User: The target is an FCP1 homology domain-containing protein from Mesangiospermae.

Target sequence: MEVEKKIVLRSPCREGKKLLVLDIDYTLFDHRSIAENPLELVRPYLHEFLTAAYAEYDIIIWSATSMKCVELKMGQLGVLDNPHYKITAMLDHMAMITVQSDRYGVFVCKPLGLIWAHFPEFYSPKNTIMFDDLLRNFVMNPQNGLAIRPFKKAHANRSSDQELMKLTQYLLAIADLDDLSVLDHKNWESQ

Starting minibinder: MSDFKDEPYYGIRIRKGDRSLTLKANKEYISKSVLYKIAKSIDFEALYEFLKALLENSELSEEEVKKELEEIKKELEELKKELDSDADIEIIEK

Here is the predicted structure of the unmutated complex.
Amino acid sequence: MEVEKKIVLRSPCREGKKLLVLDIDYTLFDHRSIAENPLELVRPYLHEFLTAAYAEYDIIIWSATSMKCVELKMGQLGVLDNPHYKITAMLDHMAMITVQSDRYGVFVCKPLGLIWAHFPEFYSPKNTIMFDDLLRNFVMNPQNGLAIRPFKKAHANRSSDQELMKLTQYLLAIADLDDLSVLDHKNWESQ
Amino acid sequence: MSDFKDEPYYGIRIRKGDRSLTLKANKEYISKSVLYKIAKSIDFEALYEFLKALLENSELSEEEVKKELEEIKKELEELKKELDSDADIEIIEK
Repeated sequence: MEVEKKIVLRSPCREGKKLLVLDIDYTLFDHRSIAENPLELVRPYLHEFLTAAYAEYDIIIWSATSMKCVELKMGQLGVLDNPHYKITAMLDHMAMITVQSDRYGVFVCKPLGLIWAHFPEFYSPKNTIMFDDLLRNFVMNPQNGLAIRPFKKAHANRSSDQELMKLTQYLLAIADLDDLSVLDHKNWESQ
Repeated sequence: MSDFKDEPYYGIRIRKGDRSLTLKANKEYISKSVLYKIAKSIDFEALYEFLKALLENSELSEEEVKKELEEIKKELEELKKELDSDADIEIIEK
């Protein structure tokens, strides 16, 4: 029995838009460094990136942490109340699945099929891309994943990191394609 | 925390002989029908590449890794056939 409230919409799915799914930790934010102000640990160009992406993509946050932590972090970073873009939904660790193999162990991942099953009129493998720094999160949907370089050591690296601006250019360049899953996202910088 | 210990779950187990692959989802969040759709969409090539990376970072020799990967590839091909035919698929509820 399907329950719509399991994916709570914070804003409407927009007809004709593609989908960007984003991790938080090491993708948008350095969760391991220490700072009094969490804004010191945010990846540069976050709001410019989300603003530009929102023109062509709905945005879903998917984190391996609890919803309480996701809501707190996204609020602290000014993502939830930004006037220039909206977050369609946020997913936490409860939406992840465990893959268990008798021979090869146990791991967790982020199956995009969850989103596609809940919003089939809007999102599909053809129009979805996910940024995450962990390859295992893409294992159910490898054609839809872009393995982002992790944003670590924010105090040392924040002044020179330009990944979100480069990824902005990529997202806008591919936004007109009918099927994003035919692209080799592994080599996004060389395309 | 996210291992679902003591939390109710649905599972989809794909079995061939004594080998199996099980997907487990928190049943308060993911329905049986959604988990089944996820299982039917498994990209076994992607799973093979993940397992390959795991083995290549192990203490096994290059020769041992090649041997294991051939067995993994065969096992995954068999599990995919079972999944595609809906044979030997078990739905678990705890």

Model: All structures and binding effects here are predictions, not measurements, and may be mistaken.

User: What do Leu23Phe, in the binder's second strand, and the helix swaps Ala46Glu and Glu75Gln do?

Model: Computed binding goes down. Phe23 keeps target Val99 but trades Ile97 for Met140, and Glu46 loses alanine's contact with target Val139. Neutral Gln75 gives up a salt bridge to target Arg103. Any of these could contribute, and the starting design remains the current lead.

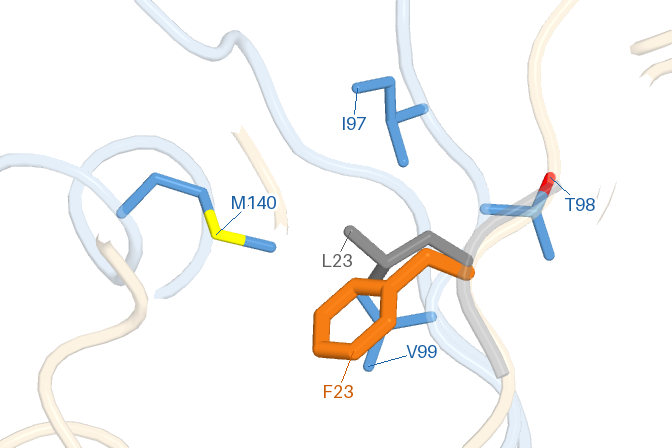
Leu23Phe near target Ile97, Val99 and Met140, with the old side chain gray, the new one orange and target residues blue. Throughout, dashed lines are the polar contacts of just the one model drawn; the description keeps to bonds found in a majority of the models.

User: What about Tyr29Asp in a loop, with Ile38Val in the first helix?

Model: This pair lowers computed binding. Tyr29 lies against target Met94 and Ala95, whereas small, charged Asp29 only grazes Lys5 and Met94. Val38 keeps isoleucine's partners and adds target Ile97, so the missing ring is the likelier cause.

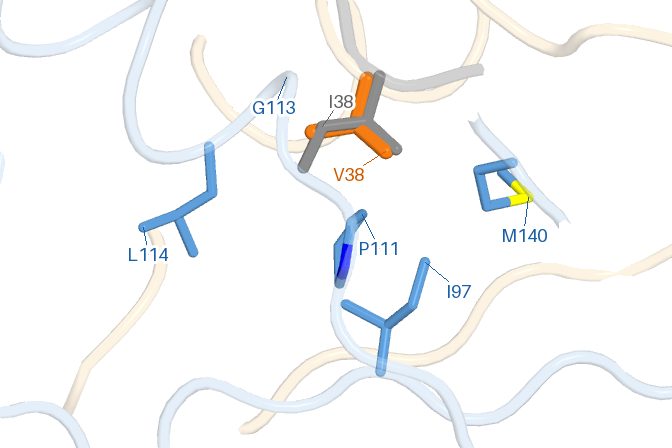
Ile38Val beside target Ile97, Pro111 and Leu114.

User: And Leu21Tyr, in the second strand, with Glu75Lys?

Model: Computed binding drops sharply. Tyr21 meets target Ser101 just as leucine does. Lys75 rests against target Tyr104, but the salt bridge to Arg103 is gone, and a positive charge plausibly suits that neighborhood poorly.

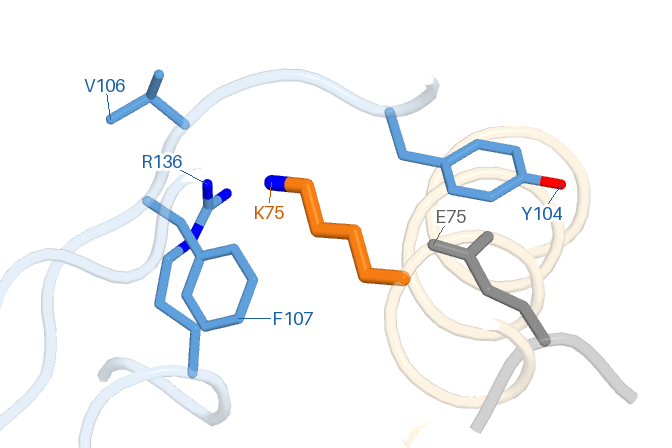
Glu75Lys near target Tyr104 and Phe107, with the old binder laid onto the new pose.

User: How do Leu47Tyr and Phe50Tyr in the second helix fare, with Ile72Val in the third?

Model: Computed binding goes up, making this the current lead. Tyr47 keeps target Phe107 but lets go of Val139, Tyr50 still touches Phe107 and Arg136, and Val72 stays against Tyr104. Tyrosines may suit this partly aromatic, partly polar surface, though no swap can be credited alone.

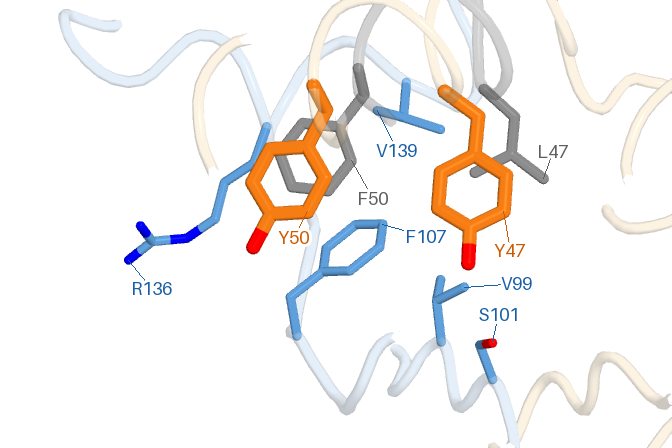
Leu47Tyr and Phe50Tyr around target Phe107, Arg136 and Val139.

User: Building on that, what about Asn26Pro in the second strand and Glu68Trp in the third helix?

Model: Computed binding rises, and this design becomes the current lead. Trp68 replaces a salt bridge to target Arg103 with contact against both Arg103 and Tyr104, good partners for a broad aromatic ring. Pro26 keeps target Met94 and may steady the following loop, where Tyr29 now also reaches target Ile7 and Leu114.

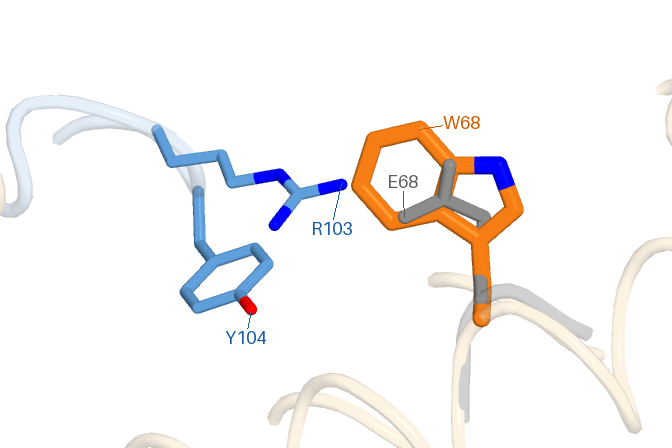
Glu68Trp beside target Arg103 and Tyr104.

User: What happens with Pro26Met, Tyr50Trp and Val72Ile?

Model: They bring computed binding down. Met26 and Ile72 keep the same partners, but Trp50 loses target Val139, which Tyr50 reaches in the current lead. Binder Glu28 also loses target Met94, and Tyr29 loses Ile7, perhaps because the loop shifts without proline.

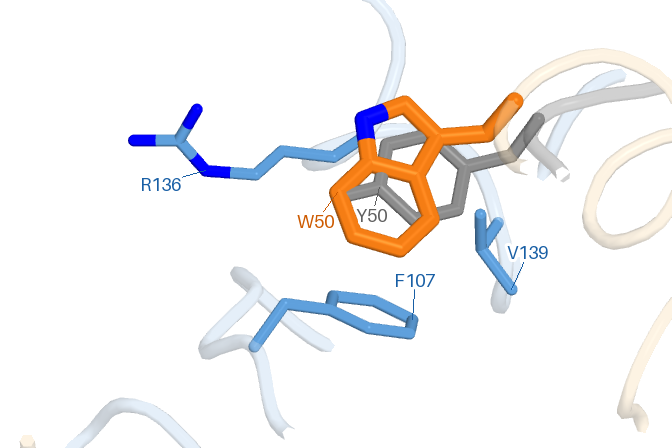
Tyr50Trp near target Phe107, Arg136 and Val139.

User: And Tyr10Ala in the first strand, with Lys24Ser in the second?

Model: Computed binding falls. Ser24 preserves the backbone pairing with target Thr98 but lacks lysine's hydrogen bond to Gln100, probably because it is too short. Neither residue at binder position 10 touches the target consistently, so any effect there would be indirect.

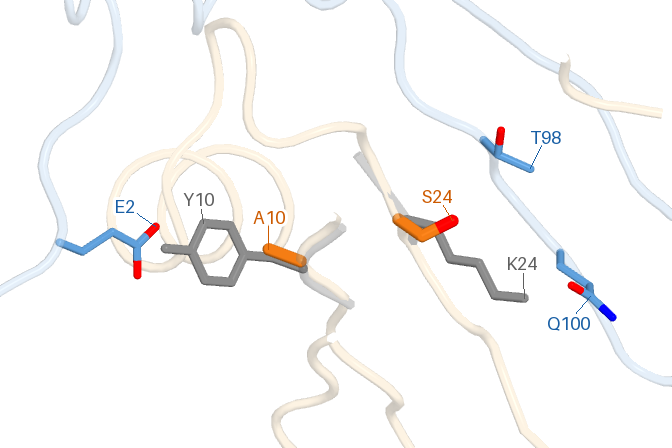
Lys24Ser and Tyr10Ala with target Glu2, Thr98 and Gln100.

User: What of the loop swaps Ser2Met and Glu28Gln, together with Tyr47Glu?

Model: The result is a large drop in computed binding. Met2 finds target His93 and Val108, and Gln28 stays on Met94. Glu47, however, leaves target Phe107 for Val139, putting a charge on a greasy patch, which is likely costly. Binder Glu71 also loses its salt bridge to target Arg103.

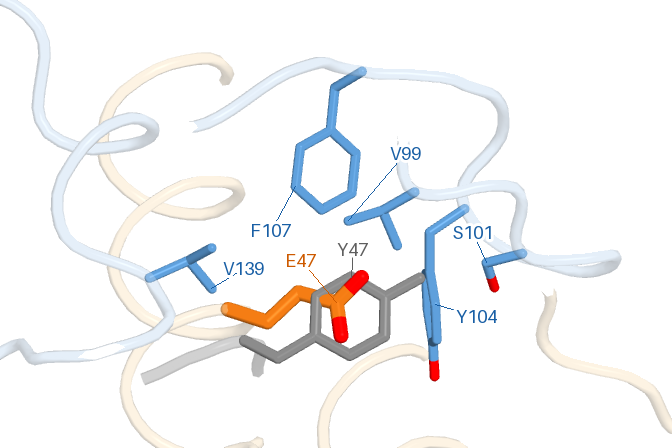
Tyr47Glu near target Phe107 and Val139.

User: How about Tyr29Thr and Ser31Glu in the same loop, plus Tyr50Phe?

Model: Computed binding goes down. Thr29 hydrogen bonds to the backbone of target Met94 but gives up Ile7, Ala95 and Leu114. Glu31 sits near target Glu4, where serine avoids a meeting of like charges. Phe50 keeps all of tyrosine's partners, which points suspicion at the loop.

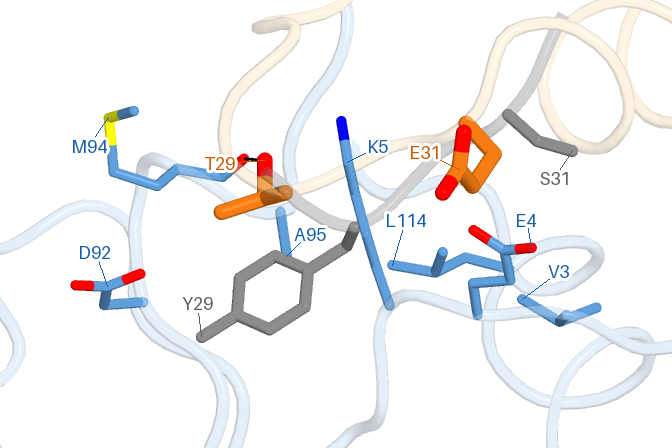
Tyr29Thr and Ser31Glu near target Glu4, Met94, Ala95 and Leu114.

User: What do Ser20Thr in the second strand, Tyr29Lys and Trp68Glu do?

Model: Together they reduce computed binding. Thr20 keeps a hydrogen bond to target Asp102 but loses the backbone pairing. Lys29 reaches target Met94 and Ala95, missing Ile7 and Leu114. Glu68 regains its salt bridge to target Arg103 but loses Tyr104, suggesting the bridge does not make up for the lost contacts.

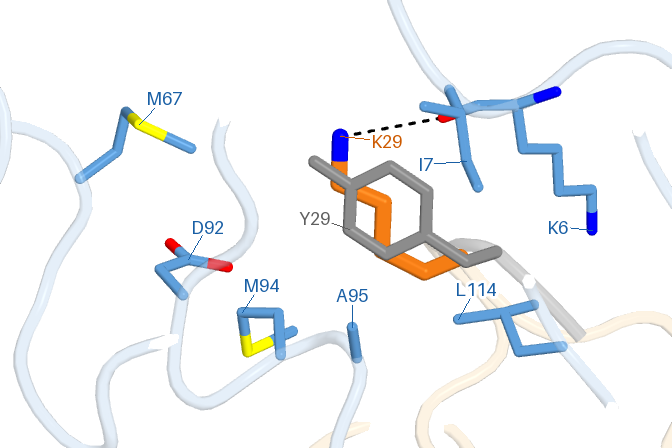
Tyr29Lys among target Ile7, Met94, Ala95 and Leu114.

User: And Phe4Tyr, in a loop near the N-terminus, with Tyr29Asn and Tyr47Leu?

Model: Computed binding falls steeply. Tyr4 still touches target Thr98, and Leu47 still touches Phe107. Asn29 behaves like threonine, bonding to the Met94 backbone while abandoning tyrosine's other partners. Binder Pro26 and Glu28 also come off Met94, so a wider loosening of the loop may contribute.

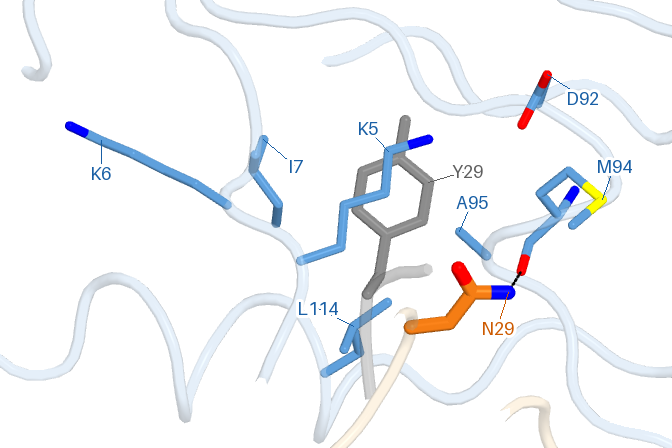
Tyr29Asn near target Ile7, Met94, Ala95 and Leu114.

User: What about Ser20Val, Leu21Met and Ala25Pro, all in the second strand?

Model: Computed binding goes down heavily, and the binder has no reliable placement from which to read contacts. In the current lead, Ser20 bonds to target Asp102, Leu21 meets Ser101, and Ala25 brushes Met96 and Ile97. Proline lacks a backbone NH and may disrupt this paired strand, though that is only an inference.

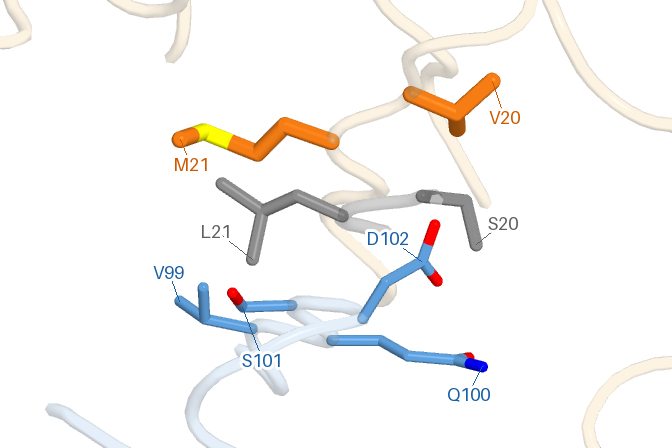
Ser20Val and Leu21Met beside target Val99, Gln100, Ser101 and Asp102.

User: How do Tyr10Val, Ser31Pro and Tyr50Arg fare?

Model: Computed binding plunges, and the prediction cannot settle on how the binder sits. Tyr10 has no consistent partner to lose, while Ser31 touches target Glu4. Arg50 would replace a ring against target Phe107 and Val139 with a positive charge beside Arg136, a plausible but unconfirmed problem.

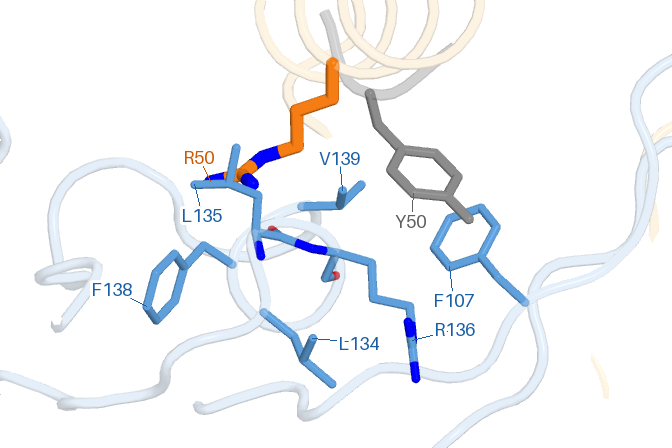
Tyr50Arg near target Phe107, Arg136 and Val139, with the variant laid onto the earlier design's pose.

User: What if Leu21Met is paired with Ile38Val?

Model: There is a large fall in computed binding. Met21 moves from target Ser101 to Val99, which binder Leu23 loses. Val38 keeps target Pro111 and exchanges Met140 for Ile97 and Gly113. These modest rearrangements do not readily explain so big a drop.

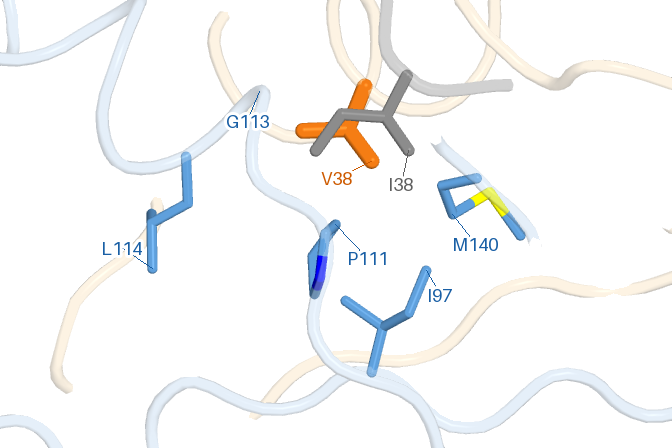
Ile38Val among target Ile97, Pro111, Gly113 and Met140.

User: And Ile30Pro in the loop, with Val72Ile?

Model: Computed binding is essentially unchanged. Pro30 touches target Leu114 as isoleucine does, and Ile72 takes valine's place against Tyr104. Both positions seem to tolerate these nonpolar alternatives, and the current lead stays.

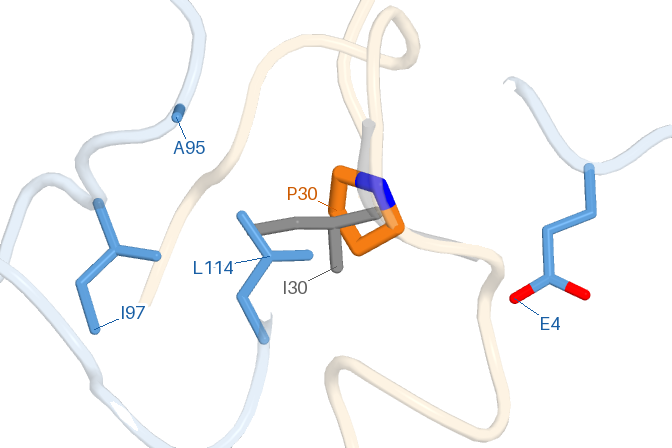
Ile30Pro near target Ala95, Ile97 and Leu114.

User: Which design is best overall?

Model: The one carrying Asn26Pro, Leu47Tyr, Phe50Tyr, Glu68Trp and Ile72Val. Its computed binding is up from the start, and its interface is predicted with confidence.

Final sequence: MSDFKDEPYYGIRIRKGDRSLTLKAPKEYISKSVLYKIAKSIDFEAYYEYLKALLENSELSEEEVKKWLEEVKKELEELKKELDSDADIEIIEK

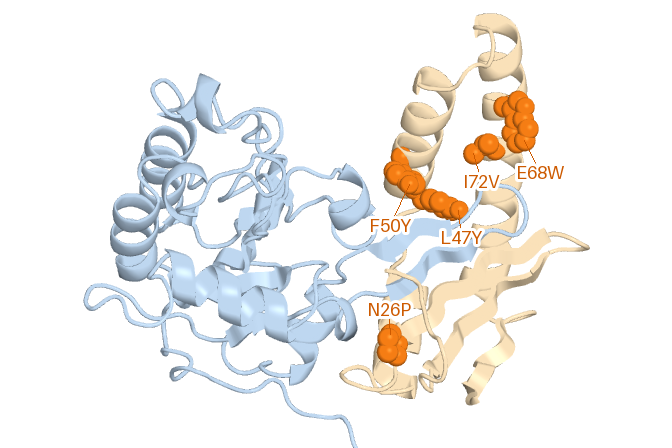
The final complex, with the target pale blue, the binder pale orange and side chains that differ from the start as orange spheres.

User: What does this target want from a binder?

Model: The predictions favor a strand paired with target Thr98, Gln100 and Asp102, keeping binder Ser20, Leu21, Leu23 and Lys24. They favor Tyr29 spread across target Ile7, Met94, Ala95 and Leu114, with Pro26 nearby, and Ile38 against Pro111 and Met140.

On the helices, they favor tyrosines at binder positions 47 and 50 around target Phe107, and Trp68 against Arg103 and Tyr104. Binder Glu71 and Glu75 supply negative charge for Arg103, while position 72 appears to accept valine or isoleucine.

Because swaps come in groups, the warnings are tentative. The predictions disfavor small polar or charged replacements for Tyr29, charges at 47 or 50, an acid at 31, proline at 25, valine at 38, and the loss of Leu21 or Glu75.